Shaping a minibinder for an Actinomycetota protein

The starting design is a 65-residue minibinder that lays a helix and a strand against its target, an unannotated protein, or possibly one domain of it, from an Actinomycetota bacterium.

Target: MLVMVQAEVADRLAAAPGDAAYGAPSVKLQWFMKVSRGANIPRPVFIPVPNVDSGLVFGQRVTPIQTSVSQAQIFRVIDAAFNQRRKMLRSALGAIAGGSAAAEKALIAAGIDPTLRGEMLNIDQYVRLAEALN

Starting design: DEDELEEILEIFKKVFGDYEFKERDPSVGLPKEISEEFPDVRVFEVRDPDGDDDDYFYIYIFVIP

Predicted starting complex, target first:
Amino acid sequence: MLVMVQAEVADRLAAAPGDAAYGAPSVKLQWFMKVSRGANIPRPVFIPVPNVDSGLVFGQRVTPIQTSVSQAQIFRVIDAAFNQRRKMLRSALGAIAGGSAAAEKALIAAGIDPTLRGEMLNIDQYVRLAEALN
Amino acid sequence: DEDELEEILEIFKKVFGDYEFKERDPSVGLPKEISEEFPDVRVFEVRDPDGDDDDYFYIYIFVIP
């Protein structure tokens, strides 16, 4: 796969855990593909000239991570974590786990430090977390 | 190929689940050199339905042989 999007969107799609651009779309895309960031494309190349530079994103389909939970369940966990991205995961996941204590138990069961923020987790960790919350 | 493109589009619809996707003419914003190299490119306007009229971006999906 090769796509071109606004540079900000390209950064987000290709972002890694801990990057400023890392968000729910970053993690969700990694469920489907291995992603890498390509070059920026200057605004004057386009007709009509866009408001921002564009960027390239390369993706290669991957075998889905083996799991007992559905893609939809995994994406709900990702959304919950990023809706409160400035909070620790045990707090951010409280609503979907039935409280912070239940969220913490699930995080520990998944091998995740409950004090981390959702932006520090990769897709594999989200899959294990979704399994523990099931 | 066309099957691969449809799969990629469905992936992006899942990644941007609440956004609206509208296909645009492939000549939108592409240099001639790129359009000639990738004649099967598909272009989608992706819009946040809760955002302003300016809250959209384009996705250009290139089919690579």

The binder's third strand pairs with the target's first, with backbone hydrogen bonds from Tyr60 and Phe62 to target Met4 and Leu2. Its first helix and the following loop cover a mostly hydrophobic patch including target Val3, Leu13, Pro25 and Phe32, while binder Pro31 rests on target Val45 and Phe46. All structures and binding effects here are computed, not measured. Each mutant is made from the best design so far and compared with it, and substitutions are always in the binder.

What does arginine in place of Gly29 do? Predicted binding is about the same. Like glycine, arginine only grazes target Phe46 and Ile47, now brushing Pro48 too, so the long side chain appears to add little. The starting design stays.

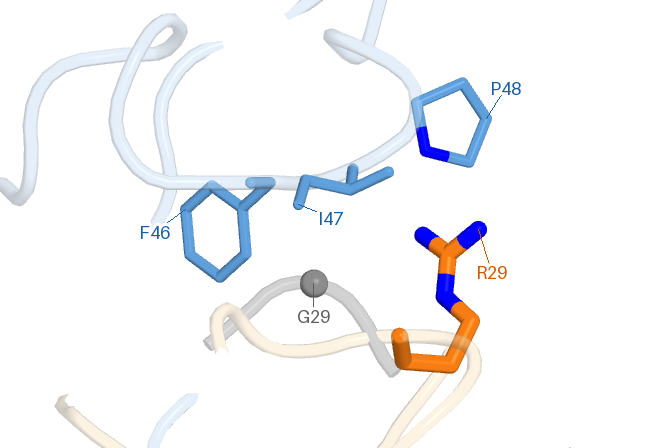
Arginine in place of Gly29 near target Phe46, Ile47 and Pro48, with the old side chain gray, the new one orange and target residues blue. The close-ups each come from a single predicted structure, whose polar contacts are dashed; a bond that most other predictions lack is treated as absent in the text.

What about aspartate in place of Glu4, lysine in place of Val28, arginine in place of Gly29 and threonine in place of Tyr58? This mutant is a better predicted binder. Asp4 forms a salt bridge with target Arg61, where glutamate had no steady contact, and binder Leu30 settles against target Phe46. Positions 28, 29 and 58 touch the target only lightly. The charge pairing may help, but it is not tested alone. All four substitutions carry forward.

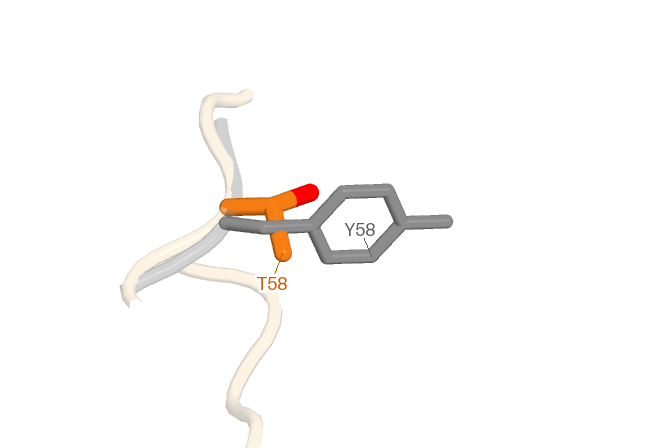
Threonine in place of Tyr58, with no target residue close enough to be drawn.

How does the design fare with tyrosine in place of Val15, methionine in place of Arg29 and glutamine in place of Phe62? It is predicted to bind far worse, and the complex cannot be modelled with confidence. Val15 had nestled among target Pro25, Lys28, Leu29 and Phe32, where tyrosine may be too bulky, but without a reliable structure that remains a guess.

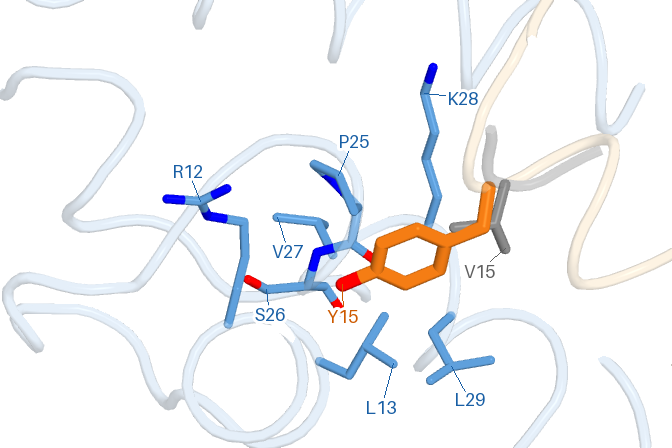
Tyrosine in place of Val15, with the mutant laid onto the earlier design's pose near target Pro25, Lys28 and Leu29.

What follows from glutamate in place of Phe12, tyrosine in place of Phe16, leucine in place of Arg29 and leucine in place of Ile59? Predicted binding is weaker. Phe12 had packed against target Met1, Val3 and Leu13, whereas glutamate only skims Met1 and Leu29. A charge on this hydrophobic patch probably outweighs the new backbone hydrogen bond from Leu29 of the binder to target Ile47. Positions 16 and 59 keep their partners.

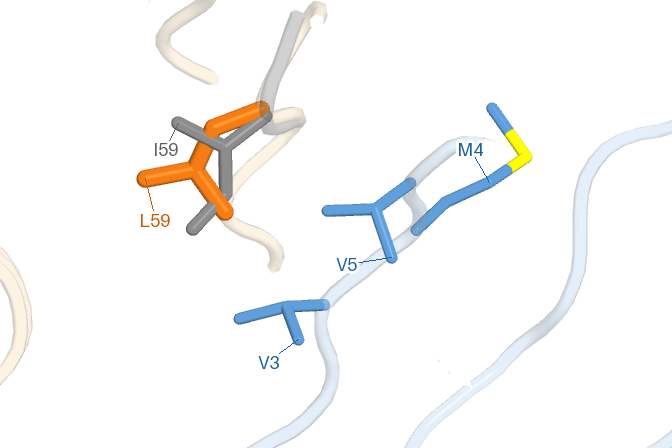
Leucine in place of Ile59 beside target Val3, Met4 and Val5.

And leucine in place of Ile59 alone? It is predicted to improve binding. Both isomers lie against target Val3 and Val5, but binder Ile61 now regains contact with Val3. Leucine branches farther from the backbone, which may let the strand seat more snugly. Leu59 is kept.

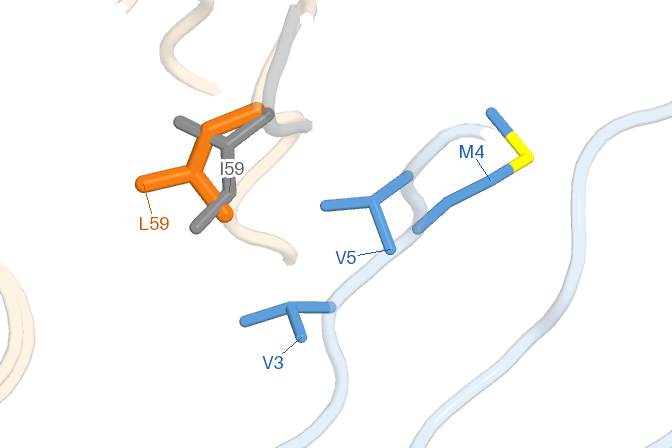
Leucine in place of Ile59, shown with target Val3, Met4 and Val5.

What happens with leucine in place of Ser35, leucine in place of Phe38 and proline in place of Ile64? Predicted binding hardly moves. Positions 35 and 38 have no steady target contact before or after. Proline gives up Ile64's contact with target Leu2, suggesting that this contact is dispensable. None is kept.

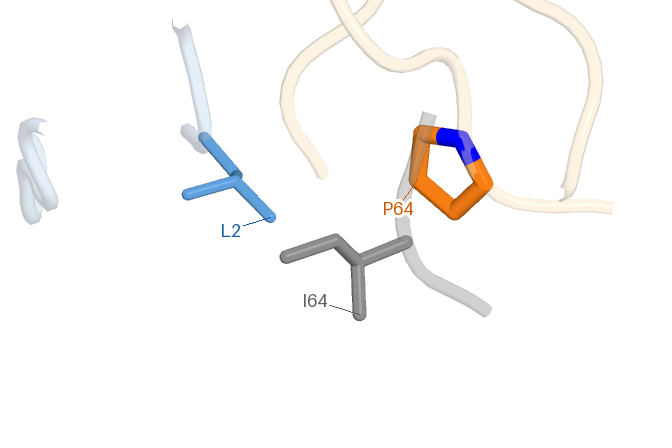
Proline in place of Ile64 near target Leu2.

What comes of leucine in place of Phe16, serine in place of Pro31, leucine in place of Phe57 and isoleucine in place of Phe62? The result is a much poorer predicted binder. Leu16 lets go of target Leu13 and Pro25, Ile62 keeps its backbone bond but stops packing on target Leu2 and Met4, and Leu57 shifts from target Val5 toward Gln6. Ser31 gains a backbone hydrogen bond to target Val45, apparently too little to offset the lost packing.

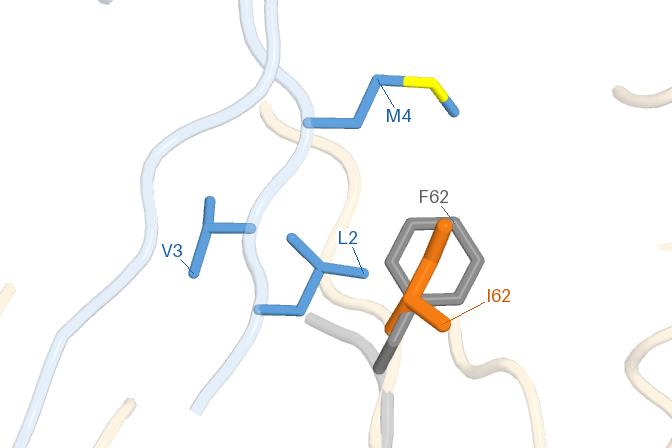
Isoleucine in place of Phe62 beside target Leu2, Val3 and Met4.

How about methionine in place of Phe16, phenylalanine in place of Tyr60 and lysine in place of Phe62? Together they are predicted to impair binding. Met16 loses target Leu13 and scarcely reaches Pro25, Phe60 loses target Phe46, and Lys62 no longer packs on target Leu2 and Met4. The strand's backbone bonds survive, so thinner side-chain packing is the likely cause.

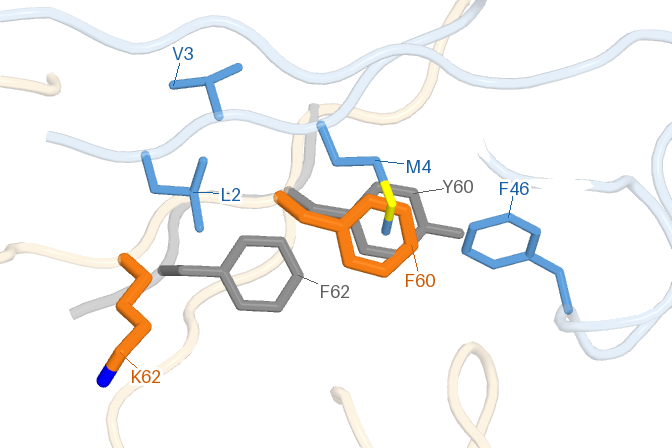
Phenylalanine in place of Tyr60 and lysine in place of Phe62, with target Leu2, Met4 and Phe46.

What is the effect of glutamate in place of Asp3, tyrosine in place of Phe16 and phenylalanine in place of Ile34? The mutant is predicted to bind about as well. Position 3 stays off the target, and tyrosine's ring covers target Leu13 and Pro25 as phenylalanine's did. Phe34 packs on target Ile41 and Val45, where isoleucine only brushed Val45, yet brings no evident net gain. These substitutions are set aside.

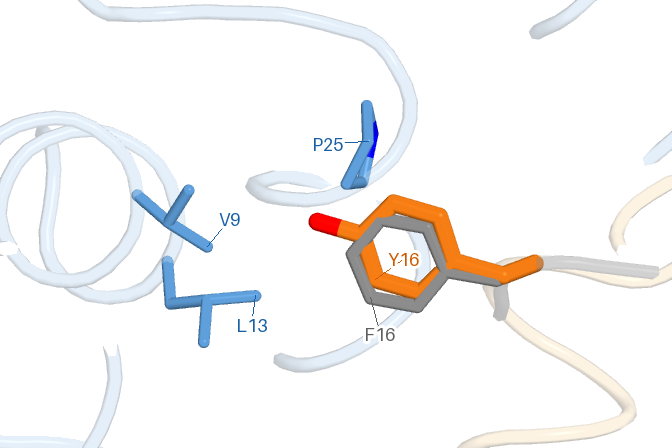
Tyrosine in place of Phe16 with target Val9, Leu13 and Pro25.

What does leucine in place of Phe16 do by itself? The mutant is predicted to bind worse. Leucine still meets target Pro25 but loses Leu13, suggesting that an aromatic ring is needed to span both. Phe16 stays.

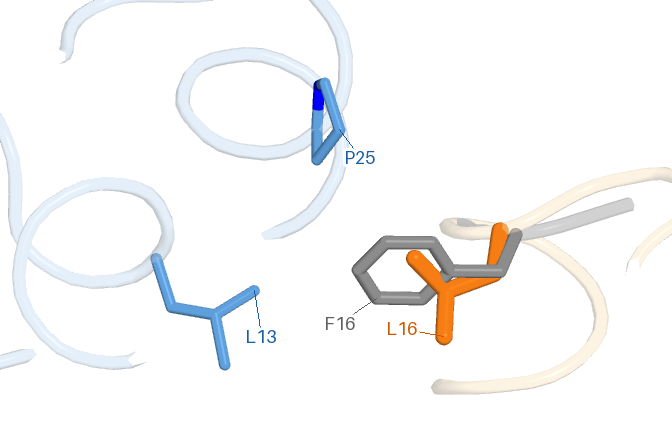
Leucine in place of Phe16 with target Leu13 and Pro25.

What about threonine in place of Ile8, threonine in place of Pro31 and phenylalanine in place of Ile34? Predicted binding is stronger. Unlike proline, threonine has a backbone NH to donate, and Thr31 makes a backbone hydrogen bond to target Val45 while packing on Val45 and Ile47. Phe34 also leans on Val45, and Thr8 keeps the contact with target Met1. A firmer hold around Val45 plausibly explains the gain, though no substitution is isolated. All three carry forward.

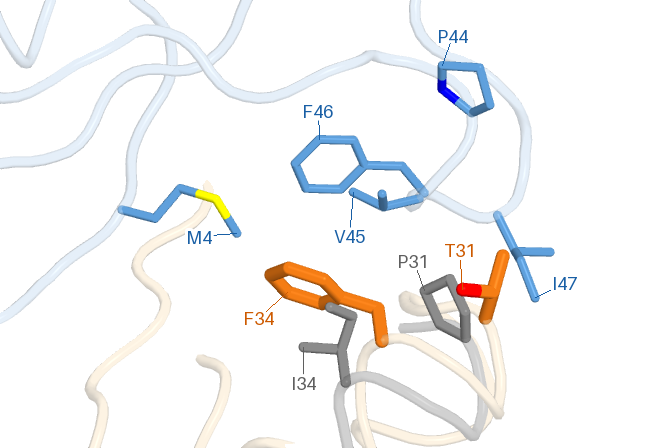
Threonine in place of Pro31 and phenylalanine in place of Ile34, beside target Val45, Phe46 and Ile47.

How do tyrosine in place of Phe16, leucine in place of Arg24 and alanine in place of Pro39 fare? They make a better predicted binder. Tyr16 covers the same target Leu13 and Pro25, and positions 24 and 39 have no steady target contact either way, so the contacts do not explain the gain. This becomes the best design so far.

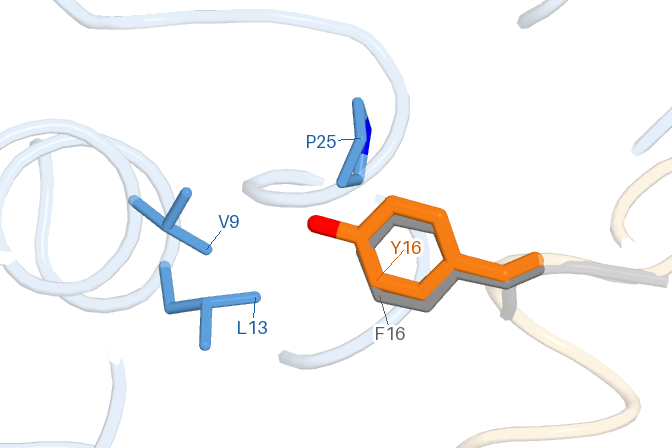
Tyrosine in place of Phe16 near target Val9, Leu13 and Pro25.

What happens with glycine in place of Leu30, asparagine in place of Leu59 and histidine in place of Phe62? Predicted binding is far weaker. Gly30 has no side chain to lay on target Phe46, and polar Asn59 only grazes target Val3. His62 loses both the packing and the backbone bond to target Leu2. The strand pairing and the loop contact seem to loosen together.

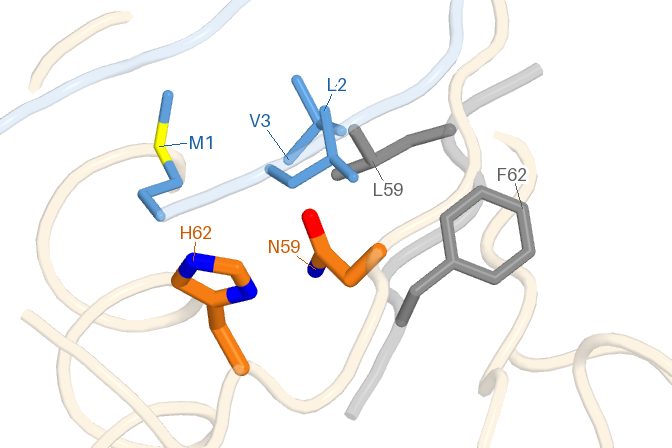
Histidine in place of Phe62 and asparagine in place of Leu59 near target Met1, Leu2 and Val3, with the old binder laid onto the new pose.

And glycine in place of Phe62 alone? It is predicted to impair binding. The backbone bond to target Leu2 remains, but the packing on target Leu2, Val3 and Met4 disappears. The side chain thus appears to contribute beyond the strand pairing, and Phe62 stays.

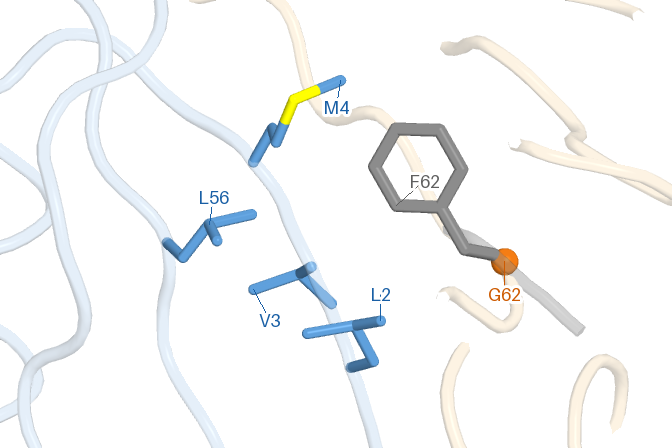
Glycine in place of Phe62 with target Leu2, Val3, Met4 and Leu56.

What follows from tyrosine in place of Ile11, glutamine in place of Phe12 and aspartate in place of Arg29? This is a far poorer predicted binder. Tyr11 stays on target Phe32 and Met33 and adds a hydrogen bond to target Arg61, while Asp29 keeps the backbone bond to target Ile47. The clearest loss is at Gln12, which leaves target Val3 and Leu13 as glutamate did. Even an uncharged polar side chain seems ill suited there.

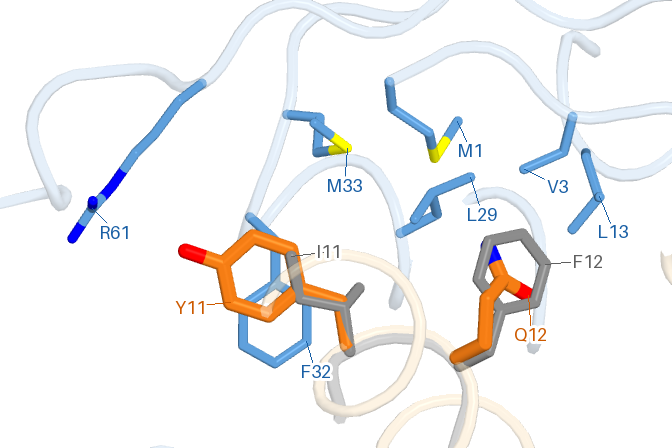
Tyrosine in place of Ile11 and glutamine in place of Phe12, among target Met1, Val3, Leu13, Phe32, Met33 and Arg61.

What comes of isoleucine in place of Thr8, phenylalanine in place of Thr31 and valine in place of Phe57? The mutant is predicted to bind much worse. Ile8 and Val57 keep the old partners, but Phe31 loses the backbone bond to target Val45. Binder Phe34 also slips off Val45, and Tyr16 off target Leu13. A bulky ring at position 31 may push the loop out of place.

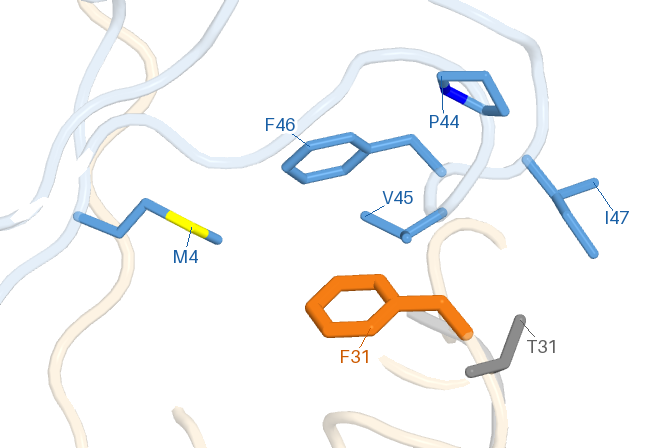
Phenylalanine in place of Thr31 beside target Pro44, Val45, Phe46 and Ile47.

How about isoleucine in place of Phe12, tyrosine in place of Ser27, methionine in place of Lys28 and asparagine in place of Phe57? They are predicted to impair binding severely. Ile12 retains only a light touch on target Val3, and Asn57 leaves target Val5 and Val9. The strand pairing shifts too, with target Met4 bonding to binder Phe62 instead of Tyr60. Positions 27 and 28 had little contact to lose, so the missing rings are the likelier cause.

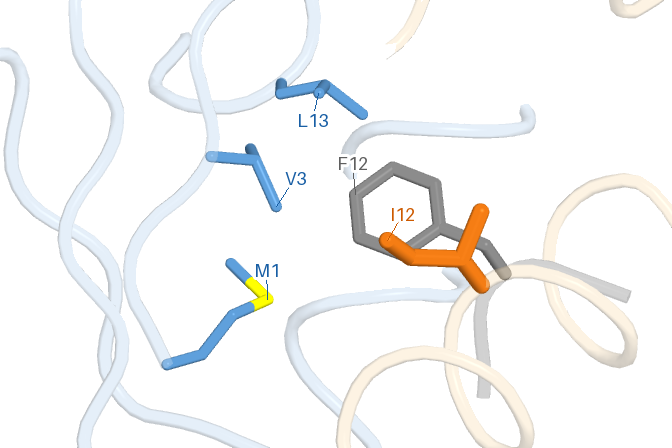
Isoleucine in place of Phe12 with target Met1, Val3 and Leu13.

What is the effect of tryptophan in place of Phe12, histidine in place of Phe57 and isoleucine in place of Phe62? Predicted binding is essentially unchanged. Trp12 still covers target Met1, Val3 and Leu13, and His57 target Val5 and Val9, so other rings seem able to serve. Ile62 loses target Val3 but this time packs on Leu2 and Met4, showing that its fit depends on context. None is adopted.

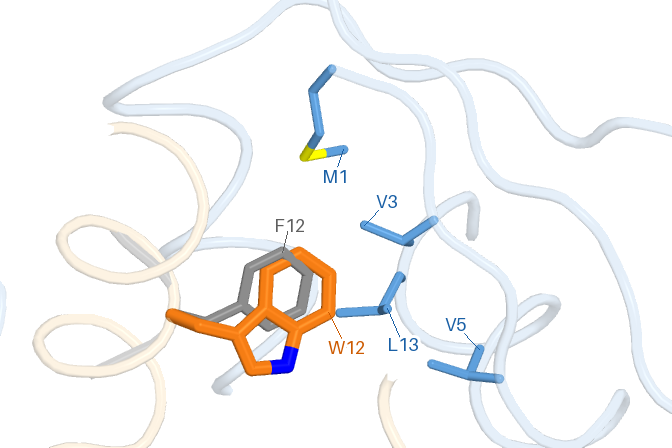
Tryptophan in place of Phe12 with target Met1, Val3, Val5 and Leu13.

What happens with histidine in place of Ile11, alanine in place of Ser27 and tryptophan in place of Phe62? Predicted binding is much weaker. His11 stays on target Phe32 and Met33, Ala27 still brushes target Ile47, and Trp62 keeps target Leu2 and Met4 but loses Val3. Binder Phe12 and Phe34 lose target Met1 and Ile41, respectively. These modest shifts do not fully explain so large a drop.

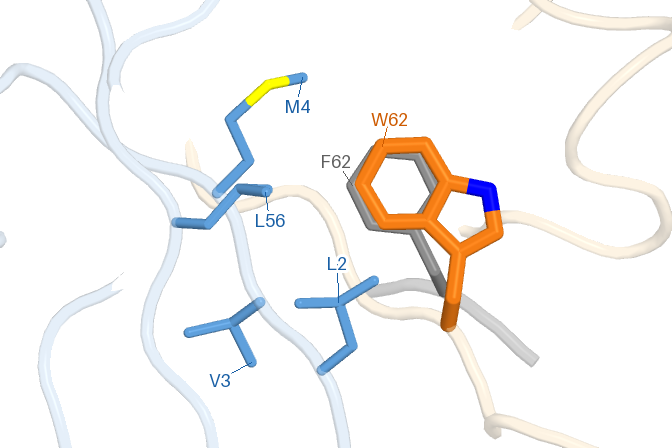
Tryptophan in place of Phe62 beside target Leu2, Val3, Met4 and Leu56.

The best design overall is the mutant that introduced Tyr16, Leu24 and Ala39, which also carries Asp4, Thr8, Lys28, Arg29, Thr31, Phe34, Thr58 and Leu59. It is a far better predicted binder than the starting design, with a confidently modelled interface.

Final design: DEDDLEETLEIFKKVYGDYEFKELDPSKRLTKEFSEEFADVRVFEVRDPDGDDDDYFTLYIFVIP

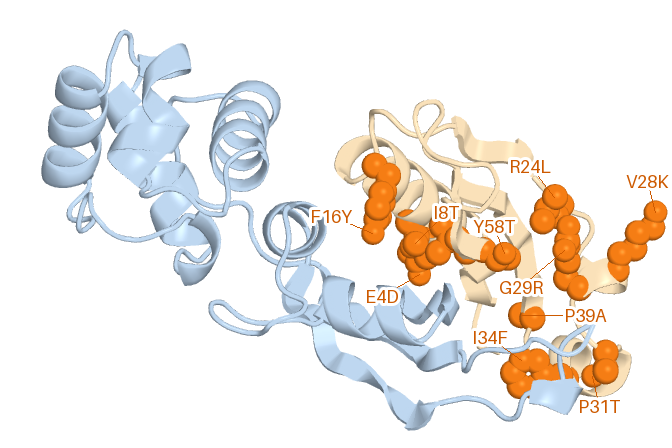
The whole final complex, with the target pale blue, the binder pale orange and side chains that differ from the start as orange spheres.

For this target, the predictions favor a binder strand hydrogen-bonded to target Leu2, Met4 and Gln6 and backed by hydrophobic packing. That means a ring at binder position 57, leucine at 59 against target Val3, tyrosine at 60, and phenylalanine at 62, where isoleucine can sometimes serve. On the helix side they favor aromatic rings at 12 and 16 reaching target Leu13, with Ile11 and compact Val15 against target Phe32, and an acidic residue such as Glu7 beside target Arg61. In the loop, they favor backbone bonds from positions 29 and 31 to target Ile47 and Val45, with threonine at 31 and hydrophobic Leu30 and Phe34 alongside.

The predictions argue against non-aromatic side chains at 16 and against stripping the side chain from 62. Less certainly, since these come only in combinations, they disfavor polar or smaller residues at 12, asparagine at 57 or 59, and rings at 11, 15 or 31.